# Designing a minibinder against a bacterial acyl dehydratase

The target is a bacterial acyl dehydratase: MLDASAVGHASTPVEAAVEPGRLRAFLDAIGETSPVYRDPAAAAAAGFRGLPVPPTYLFCLEMMDAADPFELLGDLGIDLSTILHGEQSFAYHAPAVVGDRLRFASRVVSVTEKKGGALVLVGVETAVTTDAGLPIADCARTIVVRNGRPR

The starting minibinder is: DDDDDPDAPVTLDIEQPPGSTDPHKYTLTIRFKNEDLEPLEVSKEELEKLKKKLLKFPFITESDANSIIDFIERLAKTRIGEQREFFRNLFNQ

Predicted starting complex, target first:
């Protein structure tokens, strides 16, 4: 059963490289044309240690490069059809740049019952660091789980 | 022109660490008001209101705001279990 004993449970960390070709495809898809993301000289002039990624790229990359992006939820027995969107909080510490190798480490930080146990709120935190240990970002998410059978 | 509609499908807040002047250090909080288990429709007008809110923060660049608005729109219209396939198609252009 999903309860407070799940707190501290961690999934397999996701490892992903910031590759220039994939970043270029993302920038094209979102219509981002700023030279900062494409020209090393413009990036350096703006104070970056390399070609930076947009703030939201990290979470697309995590989703793509995970062997099982829903491993943590599966370990807890959560049916993906019962999950609701909730609050997502992204604390950015430093830009990731092309050439970085990133590590995404997720763990359960809270489990709270609501509505007499009809809903369970699962708090998940994900730390994003480079392989050299540079903190890039932290994500905190609340996942709302409804007891029930798949439709 | 800060119309905070309590019934809006998506709201956001941004803050910096106290005393920080680093434009790369901030916390973005996004709330999806999804009472249905269905993807949300977020109109262009709603997205523009969110973008205006983002741009009122001096540490948020136009590029940051565009990236954030695109992310919000994509998450709103994608079921959680389908997000991987949606993003996979994006990268395979």
């Amino acid at each position: 059963m999903l309860d407070a004993s799940a707190v501290g449970h961690a999934s397999t960390p996701v490892e992903a490289a910031v590759e220039p070709g994939r970043l270029r495809a993302f920038l094209d898809a979102i219509g981002e044309t700023s030279p900062v993301y494409r020209d090393p000289a413009a990036a350096a002039a703006a104070g970056f240690r390399g070609l930076p990624v947009p703030p939201t790229y990290l979470f697309c990359l995590e989703m793509m490069d995970a062997a099982d992006p829903f491993e943590l939820l599966g370990d807890l027995g959560i049916d993906l059809s019962t999950i609701l969107h909730g609050e997502q909080s992204f604390a950015y510490h430093a830009p990731a740049v092309v050439g970085d190798r990133l590590r995404f480490a997720s763990r359960v930080v809270s489990v709270t019952e609501k509505k007499g146990g009809a809903l369970v709120l699962v708090g998940v935190e994900t730390a994003v660091t480079t392989d050299a240990g540079l903190p890039i970002a932290d994500c905190a998410r609340t996942i709302v789980v409804r007891n029930g059978r798949p439709r | 022109d800060d119309d905070d509609d309590p019934d809006a499908p998506v709201t956001l807040d941004i803050e910096q660490p106290p005393g920080s002047t680093d434009p790369h250090k901030y916390t973005l909080t996004i709330r999806f008001k999804n009472e249905d288990l269905e993807p949300l429709e977020v109109s262009k007008e709603e997205l523009e209101k969110l973008k205006k809110k983002l741009l009122k923060f001096p540490f948020i660049t136009e590029s940051d705001a565009n990236s954030i608005i695109d992310f919000i729109e994509r998450l709103a219209k994608t079921r959680i279990g389908e997000q991987r396939e949606f993003f996979r198609n994006l990268f395979n252009q």

All structures and binding effects here are computational predictions, with none measured experimentally.

## The target's strand edge and nearby helices

The first mutant combines Leu75→Gln and Gly81→Leu and is predicted to be harmless, about level with the starting design, which remains our reference. Binder Leu75 only grazes target His85 and Gln88, whereas the glutamine amide hydrogen-bonds to both. Leu81 adds a nonpolar side chain against target Phe70 and Leu80. These contacts look sensible but bring no net gain.

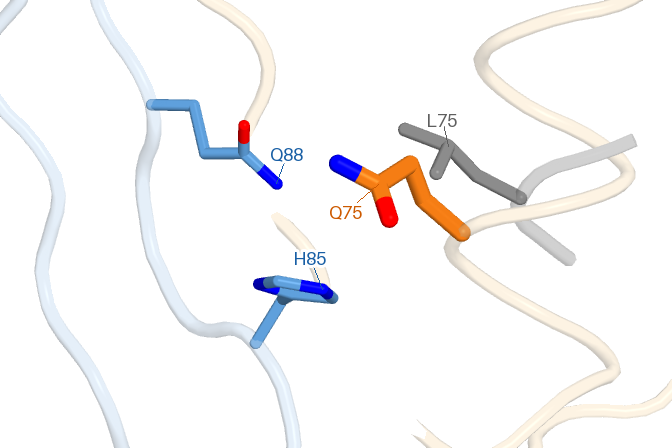
Leu75→Gln beside target His85 and Gln88, with the old side chain gray, the new one orange and target residues blue. The close-ups each come from a single predicted structure, whose polar contacts are dashed; some don't hold up in repeat predictions, and the text doesn't count them.

Gln83→Thr is predicted to be neutral. In the binder's third helix, glutamine hardly reaches target Met63 and His85, while threonine rests against the methionine and hydrogen-bonds to the histidine. The closer fit is not enough to displace the reference.

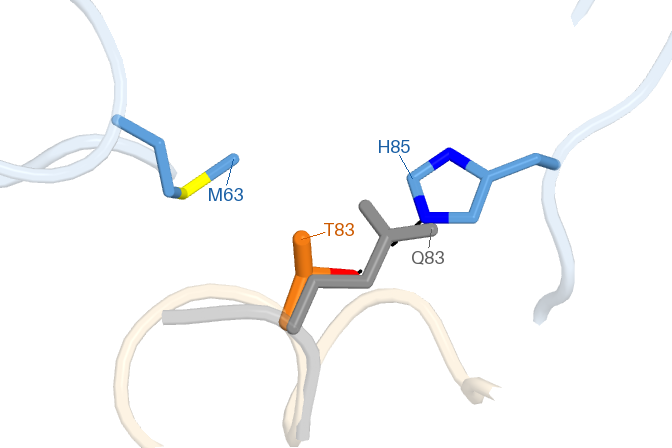
Gln83→Thr with target Met63 and His85.

Pairing Asp70→Pro with Arg84→Lys also comes out as harmless. Binder position 70 loses target Ile30. Arg84 lies against target Met63 and Pro69 and hydrogen-bonds to the backbone of Ala66 and Ala67, and lysine holds none of these steadily. Proline also tends to disrupt helices, so the contacts don't explain this tolerance. Neither mutation is kept.

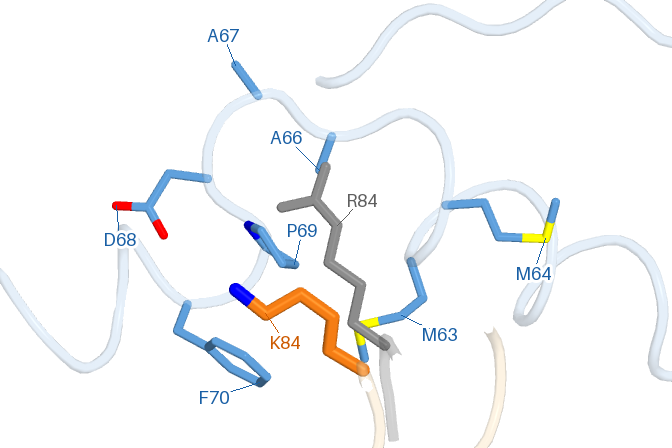
Arg84→Lys near target Met63, Ala66, Ala67 and Pro69.

For Arg31→Glu, the prediction is no real change. On the binder strand that pairs with the target, a salt bridge to target Glu87 gives way to neighboring negative charges, and binder Thr29 loses its hydrogen bond to target Ser89. The pairing probably depends more on backbone hydrogen bonds than on these side chains. The reference retains arginine.

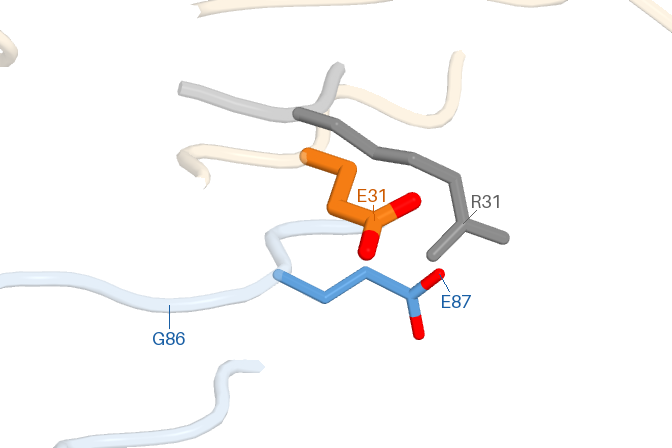
Arg31→Glu opposite target Gly86 and Glu87.

Ile30→Leu with Phe91→Trp is predicted to be harmless and is not carried forward. Binder Leu30 preserves the backbone bond to target Gln88 and adds contact with target Phe90. Tryptophan meets the same target residues as phenylalanine (Arg22, Phe26, Tyr57, Cys60 and Met64), so the larger ring finds no new partner.

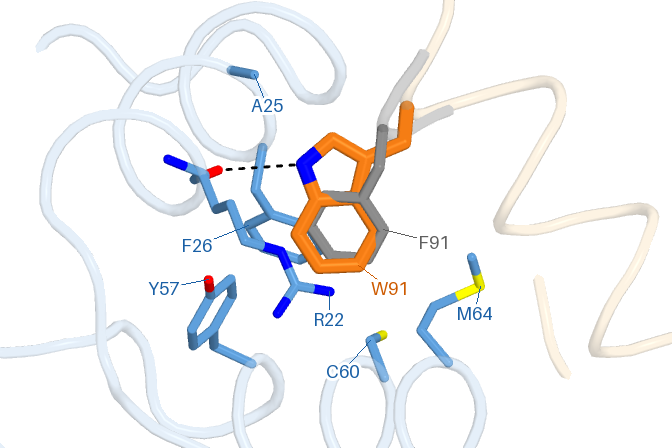
Phe91→Trp among target Arg22, Phe26, Tyr57, Cys60 and Met64.

## The binder's loops and third helix

The loop mutations Arg79→Asn and Gln93→Val leave predicted binding about where it is. Neither original residue has a lasting target contact, and the replacements merely brush target His85 and Met64, respectively. That is probably too little to matter, and the reference stands.

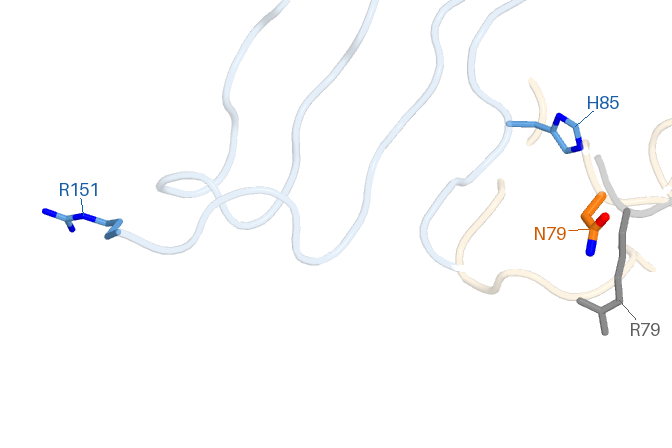
Arg79→Asn near target His85 and Arg151.

Leu37→Tyr plus Phe91→Asp is likewise computed to be neutral. The binder's new tyrosine keeps target Leu84 and extends to Leu119, Val144 and Arg146, while binder Glu38 gains a salt bridge to that arginine. Asp91 gives up most of the ring's contacts, retaining target Met64 and forming a salt bridge with target Arg22. Gains and losses may cancel, and the pair is dropped.

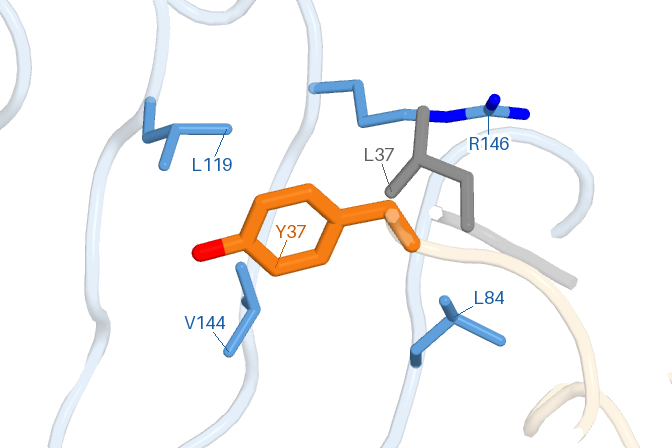
Leu37→Tyr with target Leu84, Leu119, Val144 and Arg146, the old binder overlaid on the new pose.

Arg88→Lys is predicted to be harmless. The arginine only skims target Met64 and the lysine has no consistent partner, so this charge-preserving swap alters little and is not adopted.

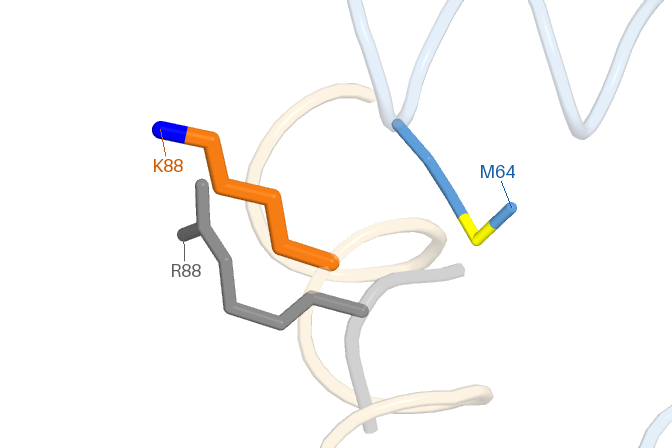
Arg88→Lys beside target Met64.

Combining Ile80→Met with Arg88→Lys again has no appreciable predicted effect. Binder Ile80 sits against target Ile83, Leu84 and His85. The longer methionine leaves Leu84, reaches target Phe70 and Ile143, and makes a backbone hydrogen bond with Ile83. Lys88 now touches target Met64, but the reference is unchanged.

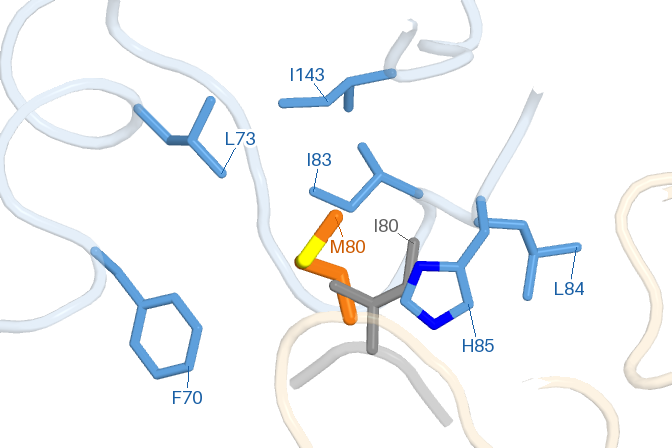
Ile80→Met among target Phe70, Ile83, Leu84, His85 and Ile143.

## The binder's second helix and pairing strand

Ser67→Met with Ile68→Val is predicted to be neutral and is set aside. Methionine trades serine's hydrogen bond to target Thr56 for nonpolar contact with target Phe26, Ile30 and Thr56, while position 68 scarcely reaches Thr56 either way. Meanwhile binder Ser63 loses its hydrogen bond to target Glu32, and binder Asp64 comes near that like charge, possibly offsetting the added packing.

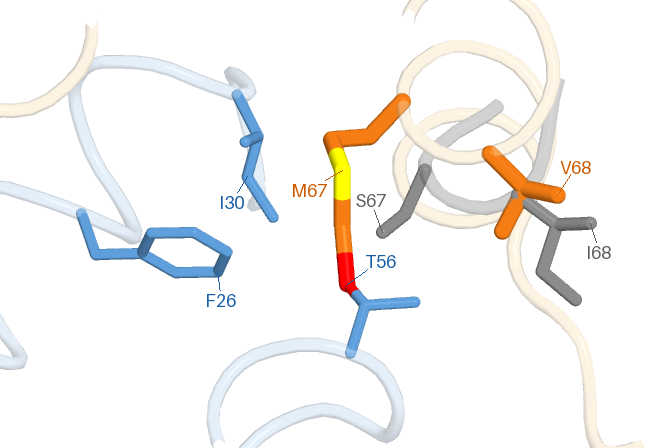
Ser67→Met and Ile68→Val with target Phe26, Ile30 and Thr56, the old binder overlaid on the new pose.

Tyr26→Asn is predicted to be harmful. The backbone hydrogen bond to target Tyr92 survives, but the side-chain packing against it disappears, and some second-helix contacts go too. This suggests that the aromatic ring helps secure this end of the strand in a way a small polar group cannot. Tyrosine stays.

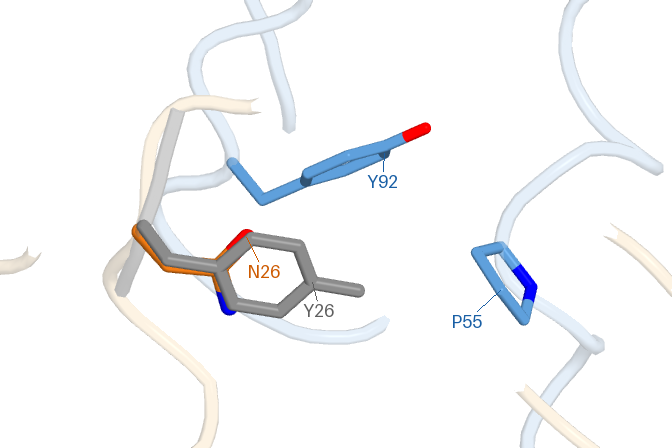
Tyr26→Asn beside target Pro55 and Tyr92.

Ser67→Phe with Ile80→Val is predicted to be helpful and becomes the reference. Phenylalanine replaces the hydrogen bond to target Thr56 with packing across target Phe26, Ile30, Thr56 and Phe59. Val80 keeps target Ile83 and His85 and exchanges Leu84 for Phe70. Covering nonpolar surface plausibly helps, although neither mutation can take the credit alone.

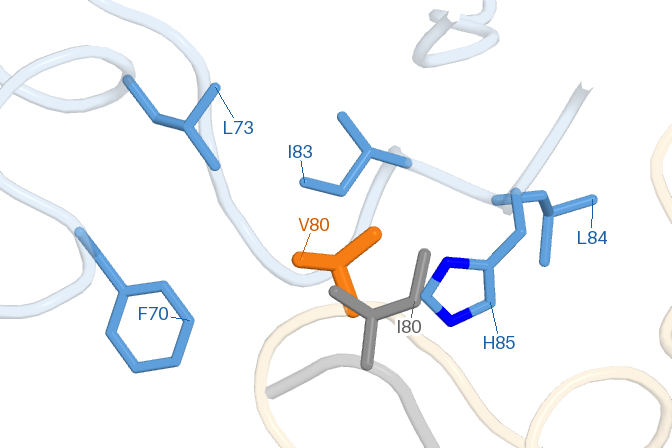
Ile80→Val among target Phe70, Leu73, Ile83, Leu84 and His85.

On that background, Phe67→Val is also computed to be helpful and is carried forward. Valine holds target Phe26 and Ile30, releases Thr56 and Phe59, and picks up Pro54. Along the helix, binder Asp64 gains a hydrogen bond to target Tyr37 and binder Ile68 meets target Pro55, though binder Thr61 and Ser63 lose contacts. A compact nonpolar side chain may let the whole helix seat better.

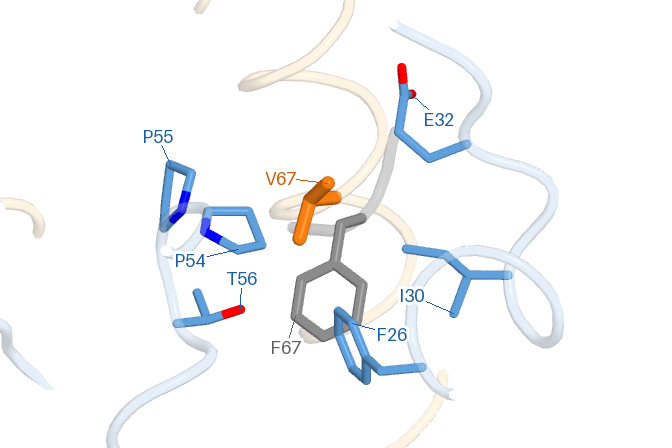
Phe67→Val with target Phe26, Ile30, Pro54 and Thr56, the old binder overlaid on the new pose.

## Around the paired strands and flanking helices

Together, Asn34→Tyr and Phe91→Met are predicted to be helpful, giving a new reference. Binder Tyr34 retains asparagine's contact with target Leu84 and its hydrogen bond to the His85 backbone, and now also lies against that histidine. Met91 keeps target Arg22, Phe26 and Met64 but loses Tyr57 and Cys60. A salt bridge from binder Glu35 to target Lys115 also disappears. The benefit could come from the added ring, the more flexible methionine, or both.

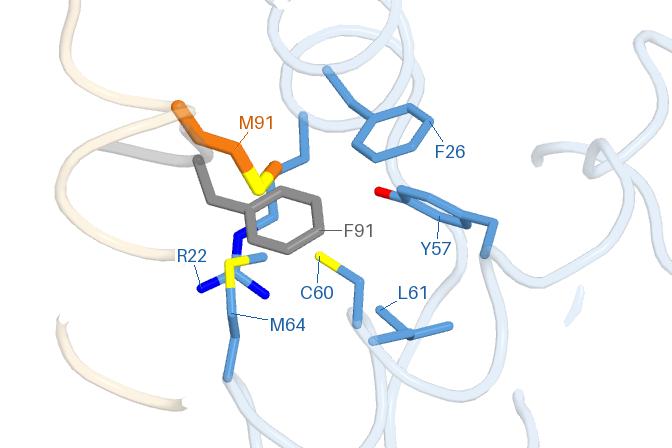
Phe91→Met among target Arg22, Phe26, Tyr57, Cys60 and Met64.

Ser63→Ala registers as harmless and is not retained. Removing the hydroxyl removes hydrogen bonds to target Glu32 and Ser34, while alanine nestles against target Glu32 and Tyr37. Those bonds may be worth little more than the ones the same groups could make with water.

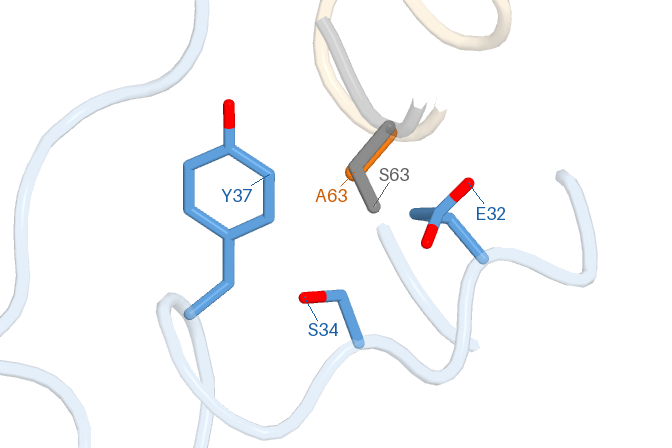
Ser63→Ala near target Glu32, Ser34 and Tyr37.

Leu28→Lys is predicted to be very harmful. Lysine keeps the backbone bond to target Phe90, and even adds packing there and a hydrogen bond to target Tyr92. However, binder Asp64 loses target Tyr37 and Pro55, and binder Ser63 loses target Ser34. A likely explanation is that burying a charge in this aromatic neighborhood is costly and unsettles the second helix. The reference keeps leucine.

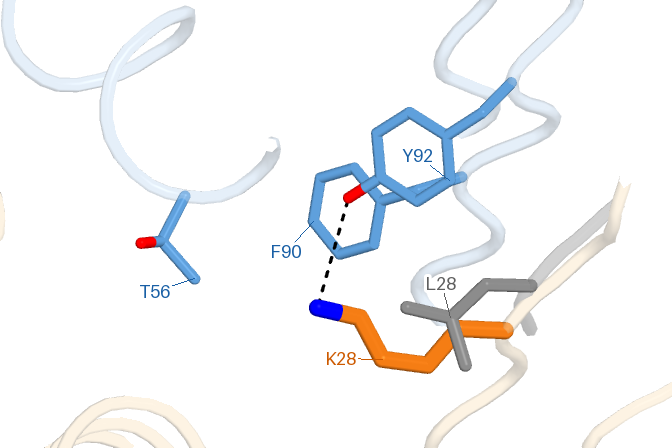
Leu28→Lys beside target Thr56, Phe90 and Tyr92.

With Leu90→Val, predicted binding is essentially unchanged, and the reference stays. Binder Leu90 rests on target Ala29, whereas the shorter valine only grazes target Ala25, Phe26 and Ala29. This contact near the helix end seems to contribute little.

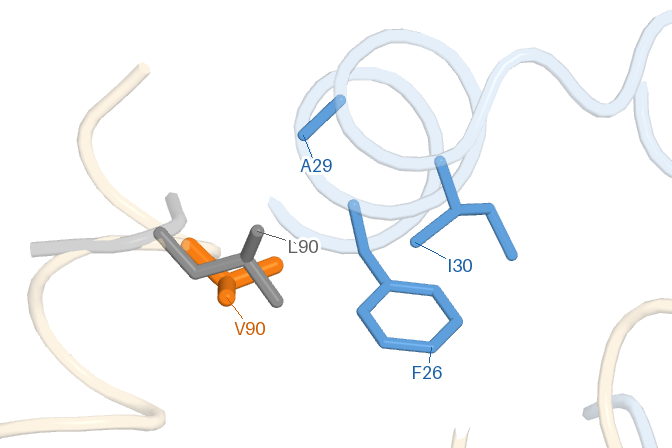
Leu90→Val near target Phe26, Ala29 and Ile30.

## The whole interface

The best design carries Asn34→Tyr, Ser67→Val, Ile80→Val and Phe91→Met. It has a confidently modelled interface and is predicted to bind far better than the start.

Its sequence is: DDDDDPDAPVTLDIEQPPGSTDPHKYTLTIRFKYEDLEPLEVSKEELEKLKKKLLKFPFITESDANVIIDFIERLAKTRVGEQREFFRNLMNQ

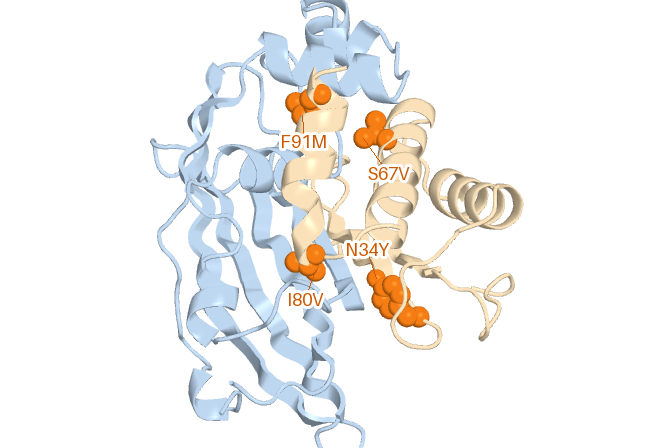
The final complex, with the target pale blue, the binder pale orange and side chains that differ from the start as orange spheres.

The predictions favor a binder strand whose residues 26, 28, 30 and 32 pair through their backbones with target Tyr92, Phe90, Gln88 and Gly86. Along it, they prefer aromatic Tyr26 to asparagine and strongly prefer nonpolar Leu28 to lysine, while the salt bridge from binder Arg31 appears dispensable.

In the binder's helices, they favor compact, nonpolar valine over phenylalanine at 67, facing target Phe26, Ile30 and Pro54. Binder Val80 and the loop residue Tyr34 cover the region around target Leu84 and His85, and binder Met91 meets target Phe26 and Met64. Each of those three is supported only as part of a pair, and position 91 appears tolerant.

The main things to avoid are a positive charge at binder position 28 and a small polar residue at 26. Extra contacts alone often leave predicted binding unchanged. This target seems to reward nonpolar side chains sized so that the strand and helices can sit against it together.